Student: The target is a type II toxin-antitoxin system HicB family antitoxin from Chloroflexota, possibly just one domain of it: MTRYRLPIEIQFLEEGYYLATSPALPGFLVQAETVEEVLRLAPGVAQRLIEAMREKGVPLPQALQSIEPPFHAELLVPV

The starting design is a nanobody: DVQLVESGGGSVQAGGSLRLSCAASGKTFRINQMGWFRQAPGKEREGVAAGSTRDGRTYYADSVKGRFTVSLDNAENTVYLQMNSLKPEDTALYYCAAARVASSLFDLGSLYDYWGQGTQVTVSS

Modelled complex:
């Protein structure tokens, strides 16, 4: 199983939604009413886009780096 | 979650026009691209046209460029397909589809999360 590092940026929109995009994966977009829902949806959306690119024979973007253990992650912790 | 309902299909003579509509309801804020696919009997489903709900970019299959126009009404969560100069080869069941991603890979069905039930377009010579 290949895993990729997907950096995302989450912005608050004027319409009252959050939008996630990624500099490493053009076409990746997730919009939801909360940051938590954006984070819940993001892995599946990214996976589907990557699978679609492979299906069409389009090379993955250079900035999308595959990773091996150990993994590093950051959490958003509400207090 | 998201439901899509197509309308506007029917029968028309070659050279005529039809306008398809697809209204989205439910959690429509998840939609970043809407598109149209078609499937004729005995053929594989193919992508026809799509539009991004965020930046308005549109995409077309070569077989329909110059004849078909996709447009989006984000306020109504509706996508339209204006089909002009129709040919018998355009006869198919037309499907509306919506995706949580926006991509120039508009014609890959696996990109799309939500699908309508289809509306029939028949073009007679």
């Amino acid at each position: 199983m290949t895993r990729y590092r997907l950096p995302i940026e989450i912005q608050f929109l004027e319409e009252g939604y959050y939008l996630a995009t990624s500099p490493a994966l053009p076409g990746f977009l997730v919009q939801a009413e909360t940051v938590e829902e954006v984070l819940r949806l993001a892995p599946g959306v990214a996976q589907r886009l990557i699978e679609a690119m492979r299906e069409k024979g389009v090379p993955l973007p250079q900035a999308l780096q595959s990773i091996e253990p150990p993994f590093h992650a950051e959490l958003l912790v509400p207090v | 979650d998201v439901q899509l309902v197509e309308s506007g299909g029917g029968s028309v003579q070659a050279g005529g026009s039809l306008r398809l509509s697809c209204a989205a309801s439910g959690k429509t804020f998840r939609i970043n691209q809407m598109g149209w696919f078609r499937q004729a009997p005995g053929k594989e489903r193919e992508g026809v046209a799509a539009g991004s709900t965020r930046d308005g970019r549109t995409y077309y299959a070569d077989s329909v460029k110059g004849r078909f126009t996709v447009s989006l009404d984000n306020a109504e969560n509706t996508v339209y397909l204006q089909m002009n100069s129709l040919k018998p080869e355009d006869t198919a069941l037309y499907y509306c589809a919506a995706a949580r991603v926006a991509s120039s890979l508009f014609d890959l069905g696996s990109l799309y999360d939500y699908w309508g039930q289809g509306t029939q377009v028949t073009v007679s010579s």

How does it sit on the target?

Tutor: The prediction finds no reliable placement for it. Every structure and binding effect we discuss is computed, with nothing measured. Residues are numbered sequentially along each chain, without an antibody scheme, and the starting design is our initial running best.

Student: What does L111D do in the binder's CDR3 loop?

Tutor: Predicted affinity falls. It swaps a hydrophobic side chain for a charged one that is costly to bury, but neither design has a trustworthy pose, so contacts cannot explain the result.

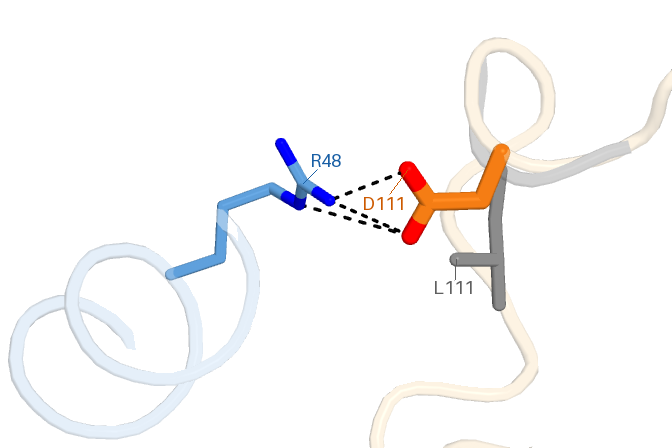
L111D near target R48, with the old binder laid onto the new pose; close-ups show the old side chain in gray, the new one in orange and target residues in blue. Dashes in these pictures mark polar contacts in a single prediction; the text goes by what most predictions agree on, which may be fewer bonds.

Student: And L105M, in the same loop?

Tutor: Predicted binding is essentially unchanged. Leucine and methionine are both hydrophobic and similar in size, and the placement stays uncertain. The starting design remains the running best.

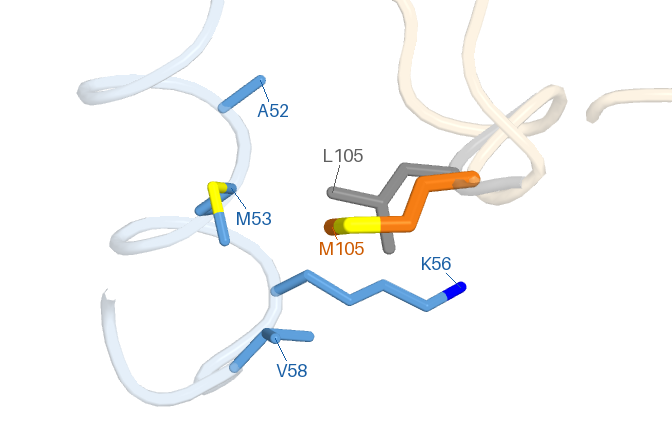
L105M with target A52, M53, K56 and V58.

Student: What about S110W, also in CDR3?

Tutor: It is expected to hurt. A small polar side chain becomes a bulky aromatic one, though without a settled pose I cannot say whether it crowds anything.

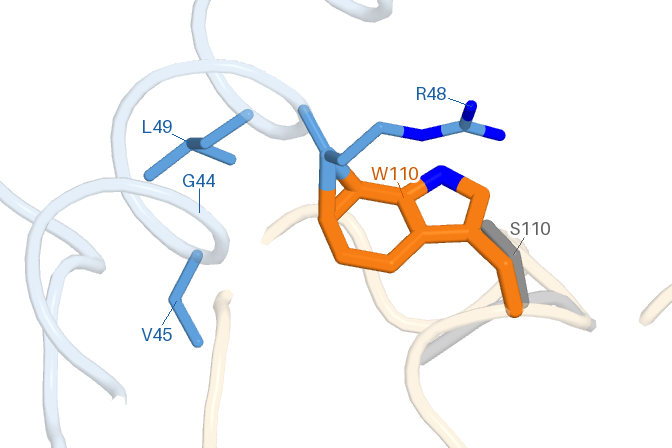
S110W with target G44, V45, R48 and L49, the old binder laid onto the new pose.

Student: Suppose F29L in CDR1 comes together with A102G in CDR3.

Tutor: That candidate comes out behind in the prediction. It gives up an aromatic ring and makes the backbone more flexible, but the placement is still unresolved, and neither mutation can be blamed alone.

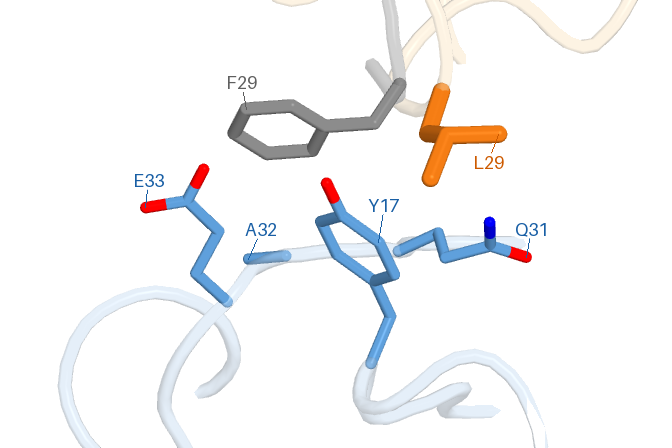
F29L with target Y17, Q31, A32 and E33.

Student: How does R30M in CDR1 fare?

Tutor: Predicted affinity rises, and it becomes the running best. There is now a credible pose, with binder M30 just brushing target Q31 and L41. Such light contact suggests that removing arginine's charge or length may matter more than anything methionine adds.

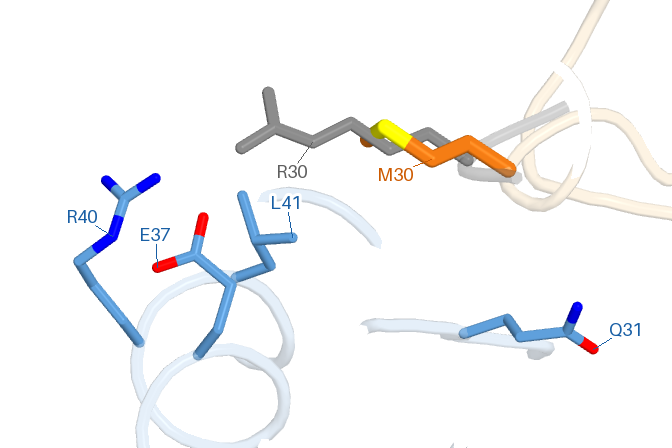
R30M with target Q31, E37, R40 and L41.

Student: With M30 in place, what does R100K do in CDR3?

Tutor: It is predicted to impair binding. Binder R100 lies near target R48, another positive charge, whereas the lysine packs against target V45. The backbone of binder S110 also gains a hydrogen bond to R48. These changes look favorable, so they don't account for the outcome. We keep R100.

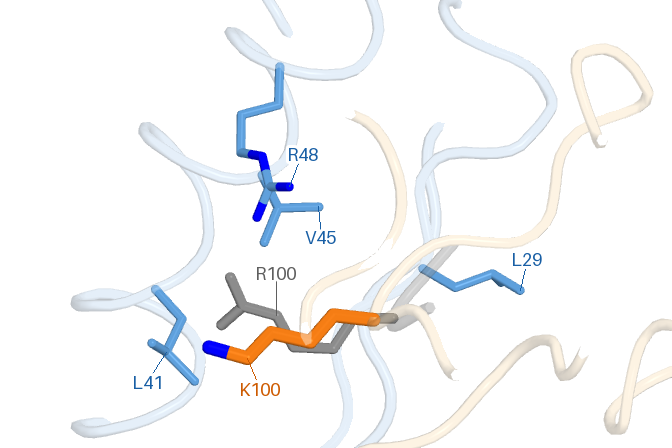
R100K with target L29, L41, V45 and R48.

Student: What happens with M30I?

Tutor: This candidate falls behind the running best in the prediction. Isoleucine still grazes target Q31 but no longer reaches L41, while binder R54 gains packing against target L29. The shorter reach might matter in this setting, though the lost contact is faint.

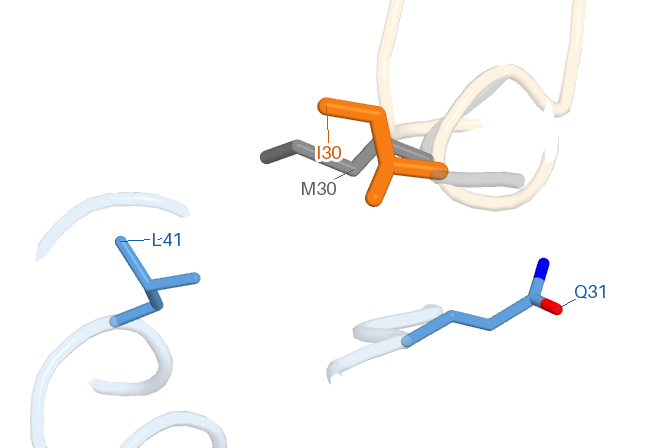
M30I with target Q31 and L41.

Student: And M30W together with R54M in CDR2?

Tutor: Predicted affinity falls sharply, and the pose becomes unreliable. In the running best, M30 lightly touches target Q31 and L41, while R54 packs against target L19 and hydrogen bonds to Q31. Tryptophan may be too bulky, and methionine cannot replace that hydrogen bond, but the pair doesn't separate these explanations.

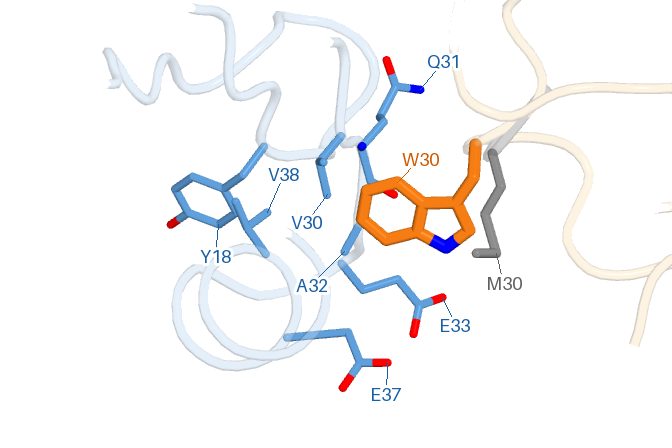
M30W laid onto the earlier design's pose, with target Y18, V30, Q31, A32, E33, E37 and V38.

Student: What about S103G with D107L, both in CDR3?

Tutor: Together they are expected to hurt badly. Beforehand, binder S103 skims target L49, and binder D107 forms a salt bridge with target K56. Afterward, no dependable pose remains. Leucine cannot pair with a charge and glycine may loosen the loop, so either or both could be responsible.

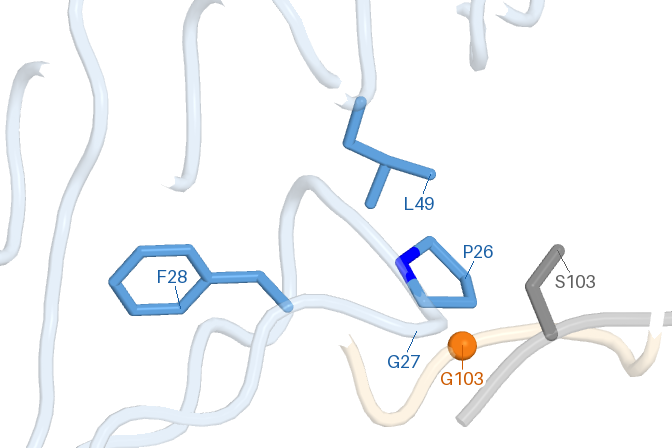
S103G laid onto the earlier design's pose, with target P26, G27, F28 and L49.

Student: How does R54Q do by itself?

Tutor: It comes out far behind in the prediction, with no secure placement. Arginine's packing against target L19 and its hydrogen bond to Q31 can no longer be counted on. Glutamine can hydrogen bond too, so I infer that arginine's length or charge matters along this strand surface. R54 stays.

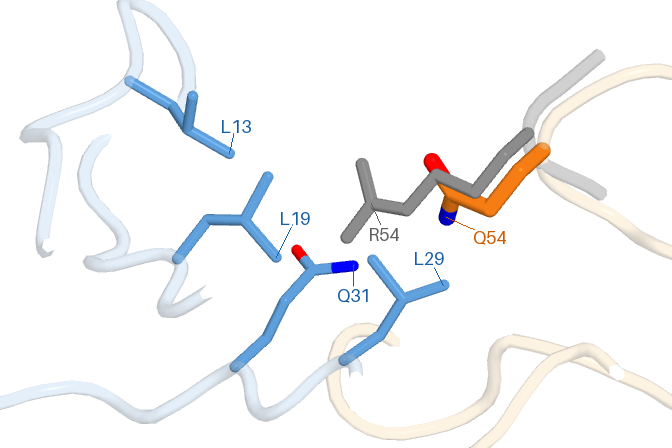
R54Q with target L13, L19, L29 and Q31.

Student: And S103T by itself?

Tutor: Predicted affinity rises substantially, and the running best now carries M30 and T103. Where serine only skims target L49, threonine packs against it. The added methyl group plausibly fills space beside this hydrophobic helix residue while preserving the hydroxyl.

Other contacts shift too. Binder K27 gains a salt bridge with target E33, and binder N32 a hydrogen bond to target Q31. Binder R54 loses its own bond to Q31 and gains packing against target L29. The benefit may therefore reflect better seating of the whole binder.

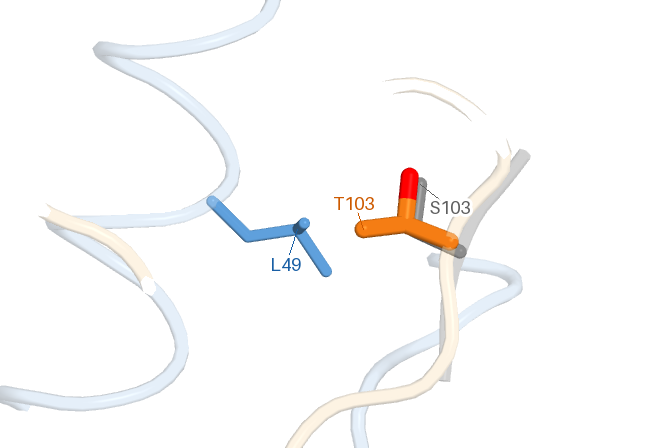
S103T with target L49.

Student: What does L111F do on that design?

Tutor: It is predicted to impair binding severely. Binder L111 packs against target R48, L49 and A52, on one face of a helix. With phenylalanine, the placement turns uncertain. Both side chains are hydrophobic, so the likely problem is the ring's size or shape.

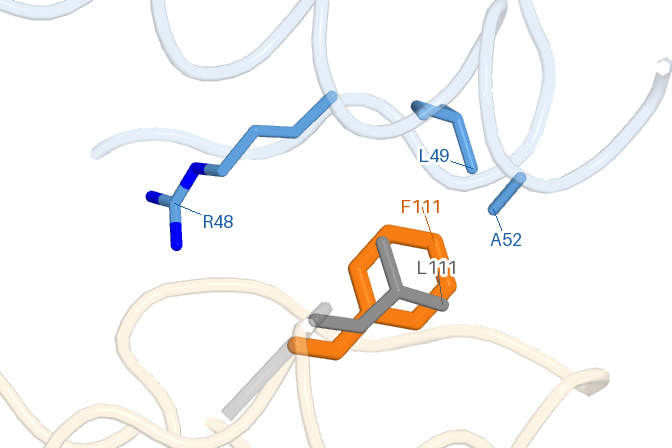
L111F with target R48, L49 and A52.

Student: And L111W?

Tutor: Predicted affinity drops steeply here too. Leucine's fit against target R48, L49 and A52 again gives way to an unresolved pose, consistent with a site that has little room for aromatic rings. We keep L111.

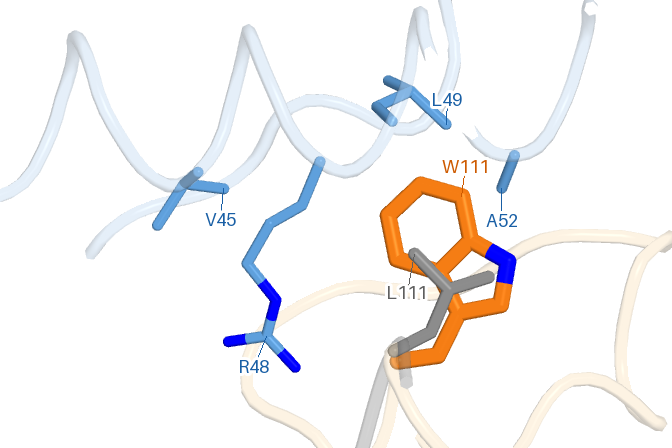
L111W with target V45, R48, L49 and A52.

Student: How about D113T, toward the end of CDR3?

Tutor: It is expected to hurt. Binder D113 makes a salt bridge with target R48, and threonine replaces that with a hydrogen bond. The contact survives without the attraction between opposite charges, which probably explains the decline.

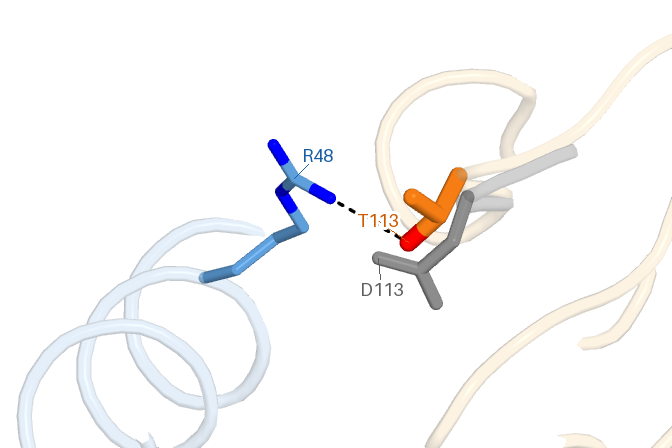
D113T with target R48.

Student: What happens when M30I is combined with L108T in CDR3?

Tutor: The pair comes out ahead in the prediction, and both mutations join T103 in the running best. Binder residue 30 grazes target Q31 before and after. L108 packs against target A52 and K56, while the smaller, more polar T108 only brushes them. Elsewhere, binder R100 gains a hydrogen bond to the backbone of target Q31, and binder F29 loses its packing against target E33.

The new bond may contribute, but neither mutation can take the credit. M30I alone is predicted to hurt in the earlier design with S103, and L108T is not tested alone.

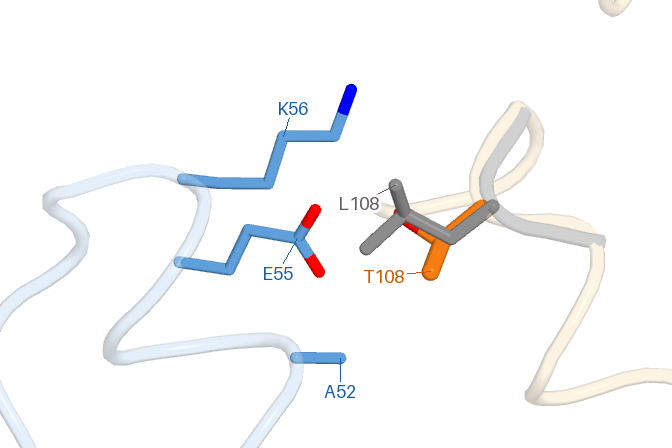
L108T with target A52, E55 and K56.

Student: From there, what does L111P do?

Tutor: Predicted affinity falls a long way, leaving no convincing pose. Proline lacks the reach that lets leucine pack against target R48, L49 and A52. It also constrains the backbone and removes an amide hydrogen, which could distort CDR3.

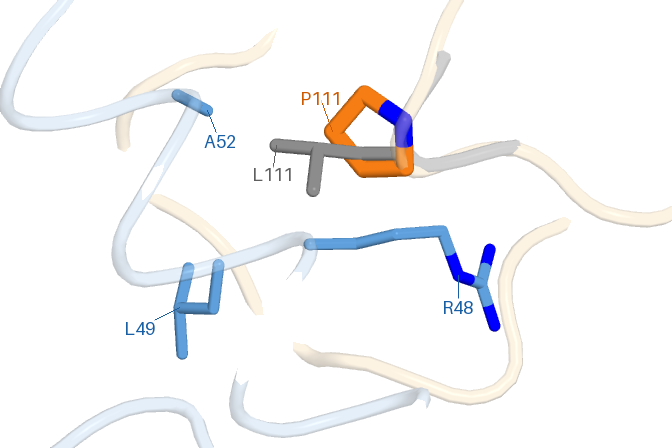
L111P laid onto the earlier design's pose, with target R48, L49 and A52.

Student: And R100G?

Tutor: It is expected to hurt a great deal. Binder R100 hydrogen bonds to the backbone of target Q31, whereas glycine makes only glancing contact with target L29. Lysine also does worse in the prediction, in a design without that bond, so arginine's long reach and broad polar tip may offer more than this one interaction.

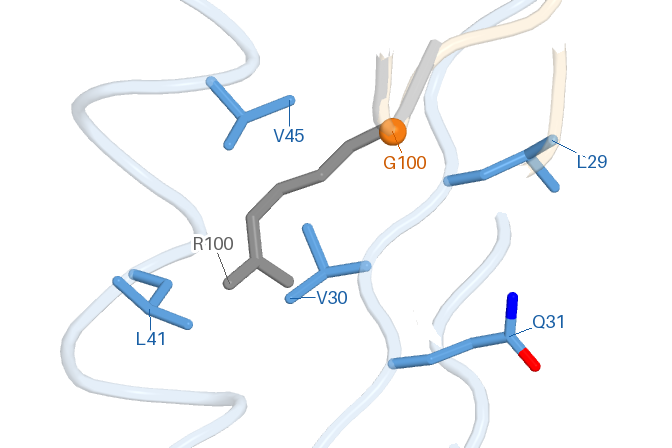
R100G with target L29, V30, Q31, L41 and V45.

Student: What about F29V in CDR1?

Tutor: That candidate lands far behind in the prediction. Binder F29 packs against target Y17, Q31 and A32, and its backbone hydrogen bonds to Q31. Valine keeps all of this except the packing on A32.

The wider changes may matter more. Binder N32 and R100 lose their hydrogen bonds to target Q31, binder A102 loses its backbone bond with target G27, and R100 ends up near the like charge of target R48. I infer that the ring helps position the binder for those neighboring bonds.

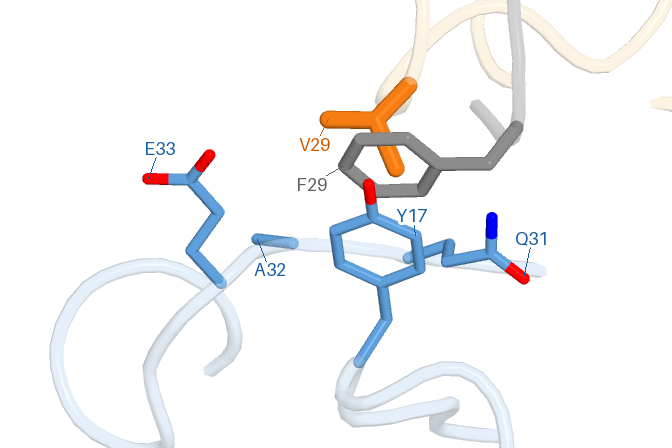
F29V with target Y17, Q31, A32 and E33.

Student: Which design is best overall?

Tutor: The one that differs from the start by R30I, S103T and L108T. It is predicted to improve binding greatly, and its modelled interface is confident.

Its sequence is: DVQLVESGGGSVQAGGSLRLSCAASGKTFIINQMGWFRQAPGKEREGVAAGSTRDGRTYYADSVKGRFTVSLDNAENTVYLQMNSLKPEDTALYYCAAARVATSLFDTGSLYDYWGQGTQVTVSS

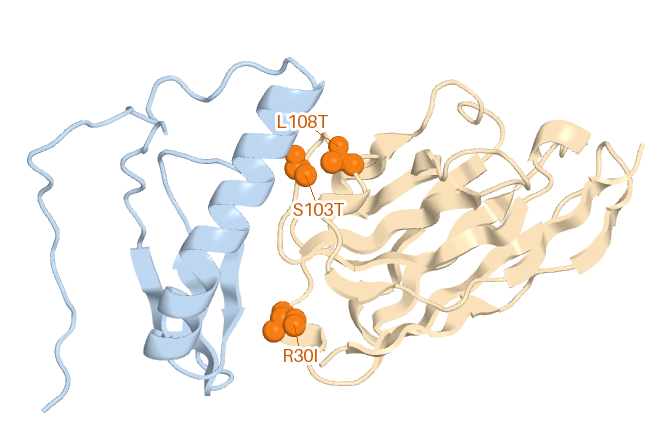
The whole final complex, with the target in pale blue, the binder in pale orange and side chains that differ from the start as orange spheres.

Student: So what does this target want from a binder?

Tutor: On the target's helical surface, the predictions favor closely fitted aliphatic groups flanked by acids. Binder L111 packs against target R48, L49 and A52, and T103 adds a small, branched contact with L49. Binder L105 covers target A52, M53 and K56, although methionine there is tested only before a pose emerges. Binder D107 and D113 pair with target K56 and R48, respectively, and the backbone of binder S110 also bonds to R48.

On the strands and adjoining loops, they favor an aromatic ring at binder 29 against target Y17, Q31 and A32, and arginines at binder 54 and 100. R54 packs against target L29, while R100, N32 and the backbone of F29 hydrogen bond to target Q31. Binder K27 pairs with target E33, and binder A102 bonds backbone to backbone with target G27, though neither role is tested in isolation. Binder 30 and 108 make only light contact, with the predictions favoring a medium hydrophobic residue over arginine at 30, and T108 supported only alongside I30.

The predictions argue against aromatic rings, proline or aspartate at binder 111, shrinking F29, replacing R54 or R100, and giving up the acids that face the target's positive charges.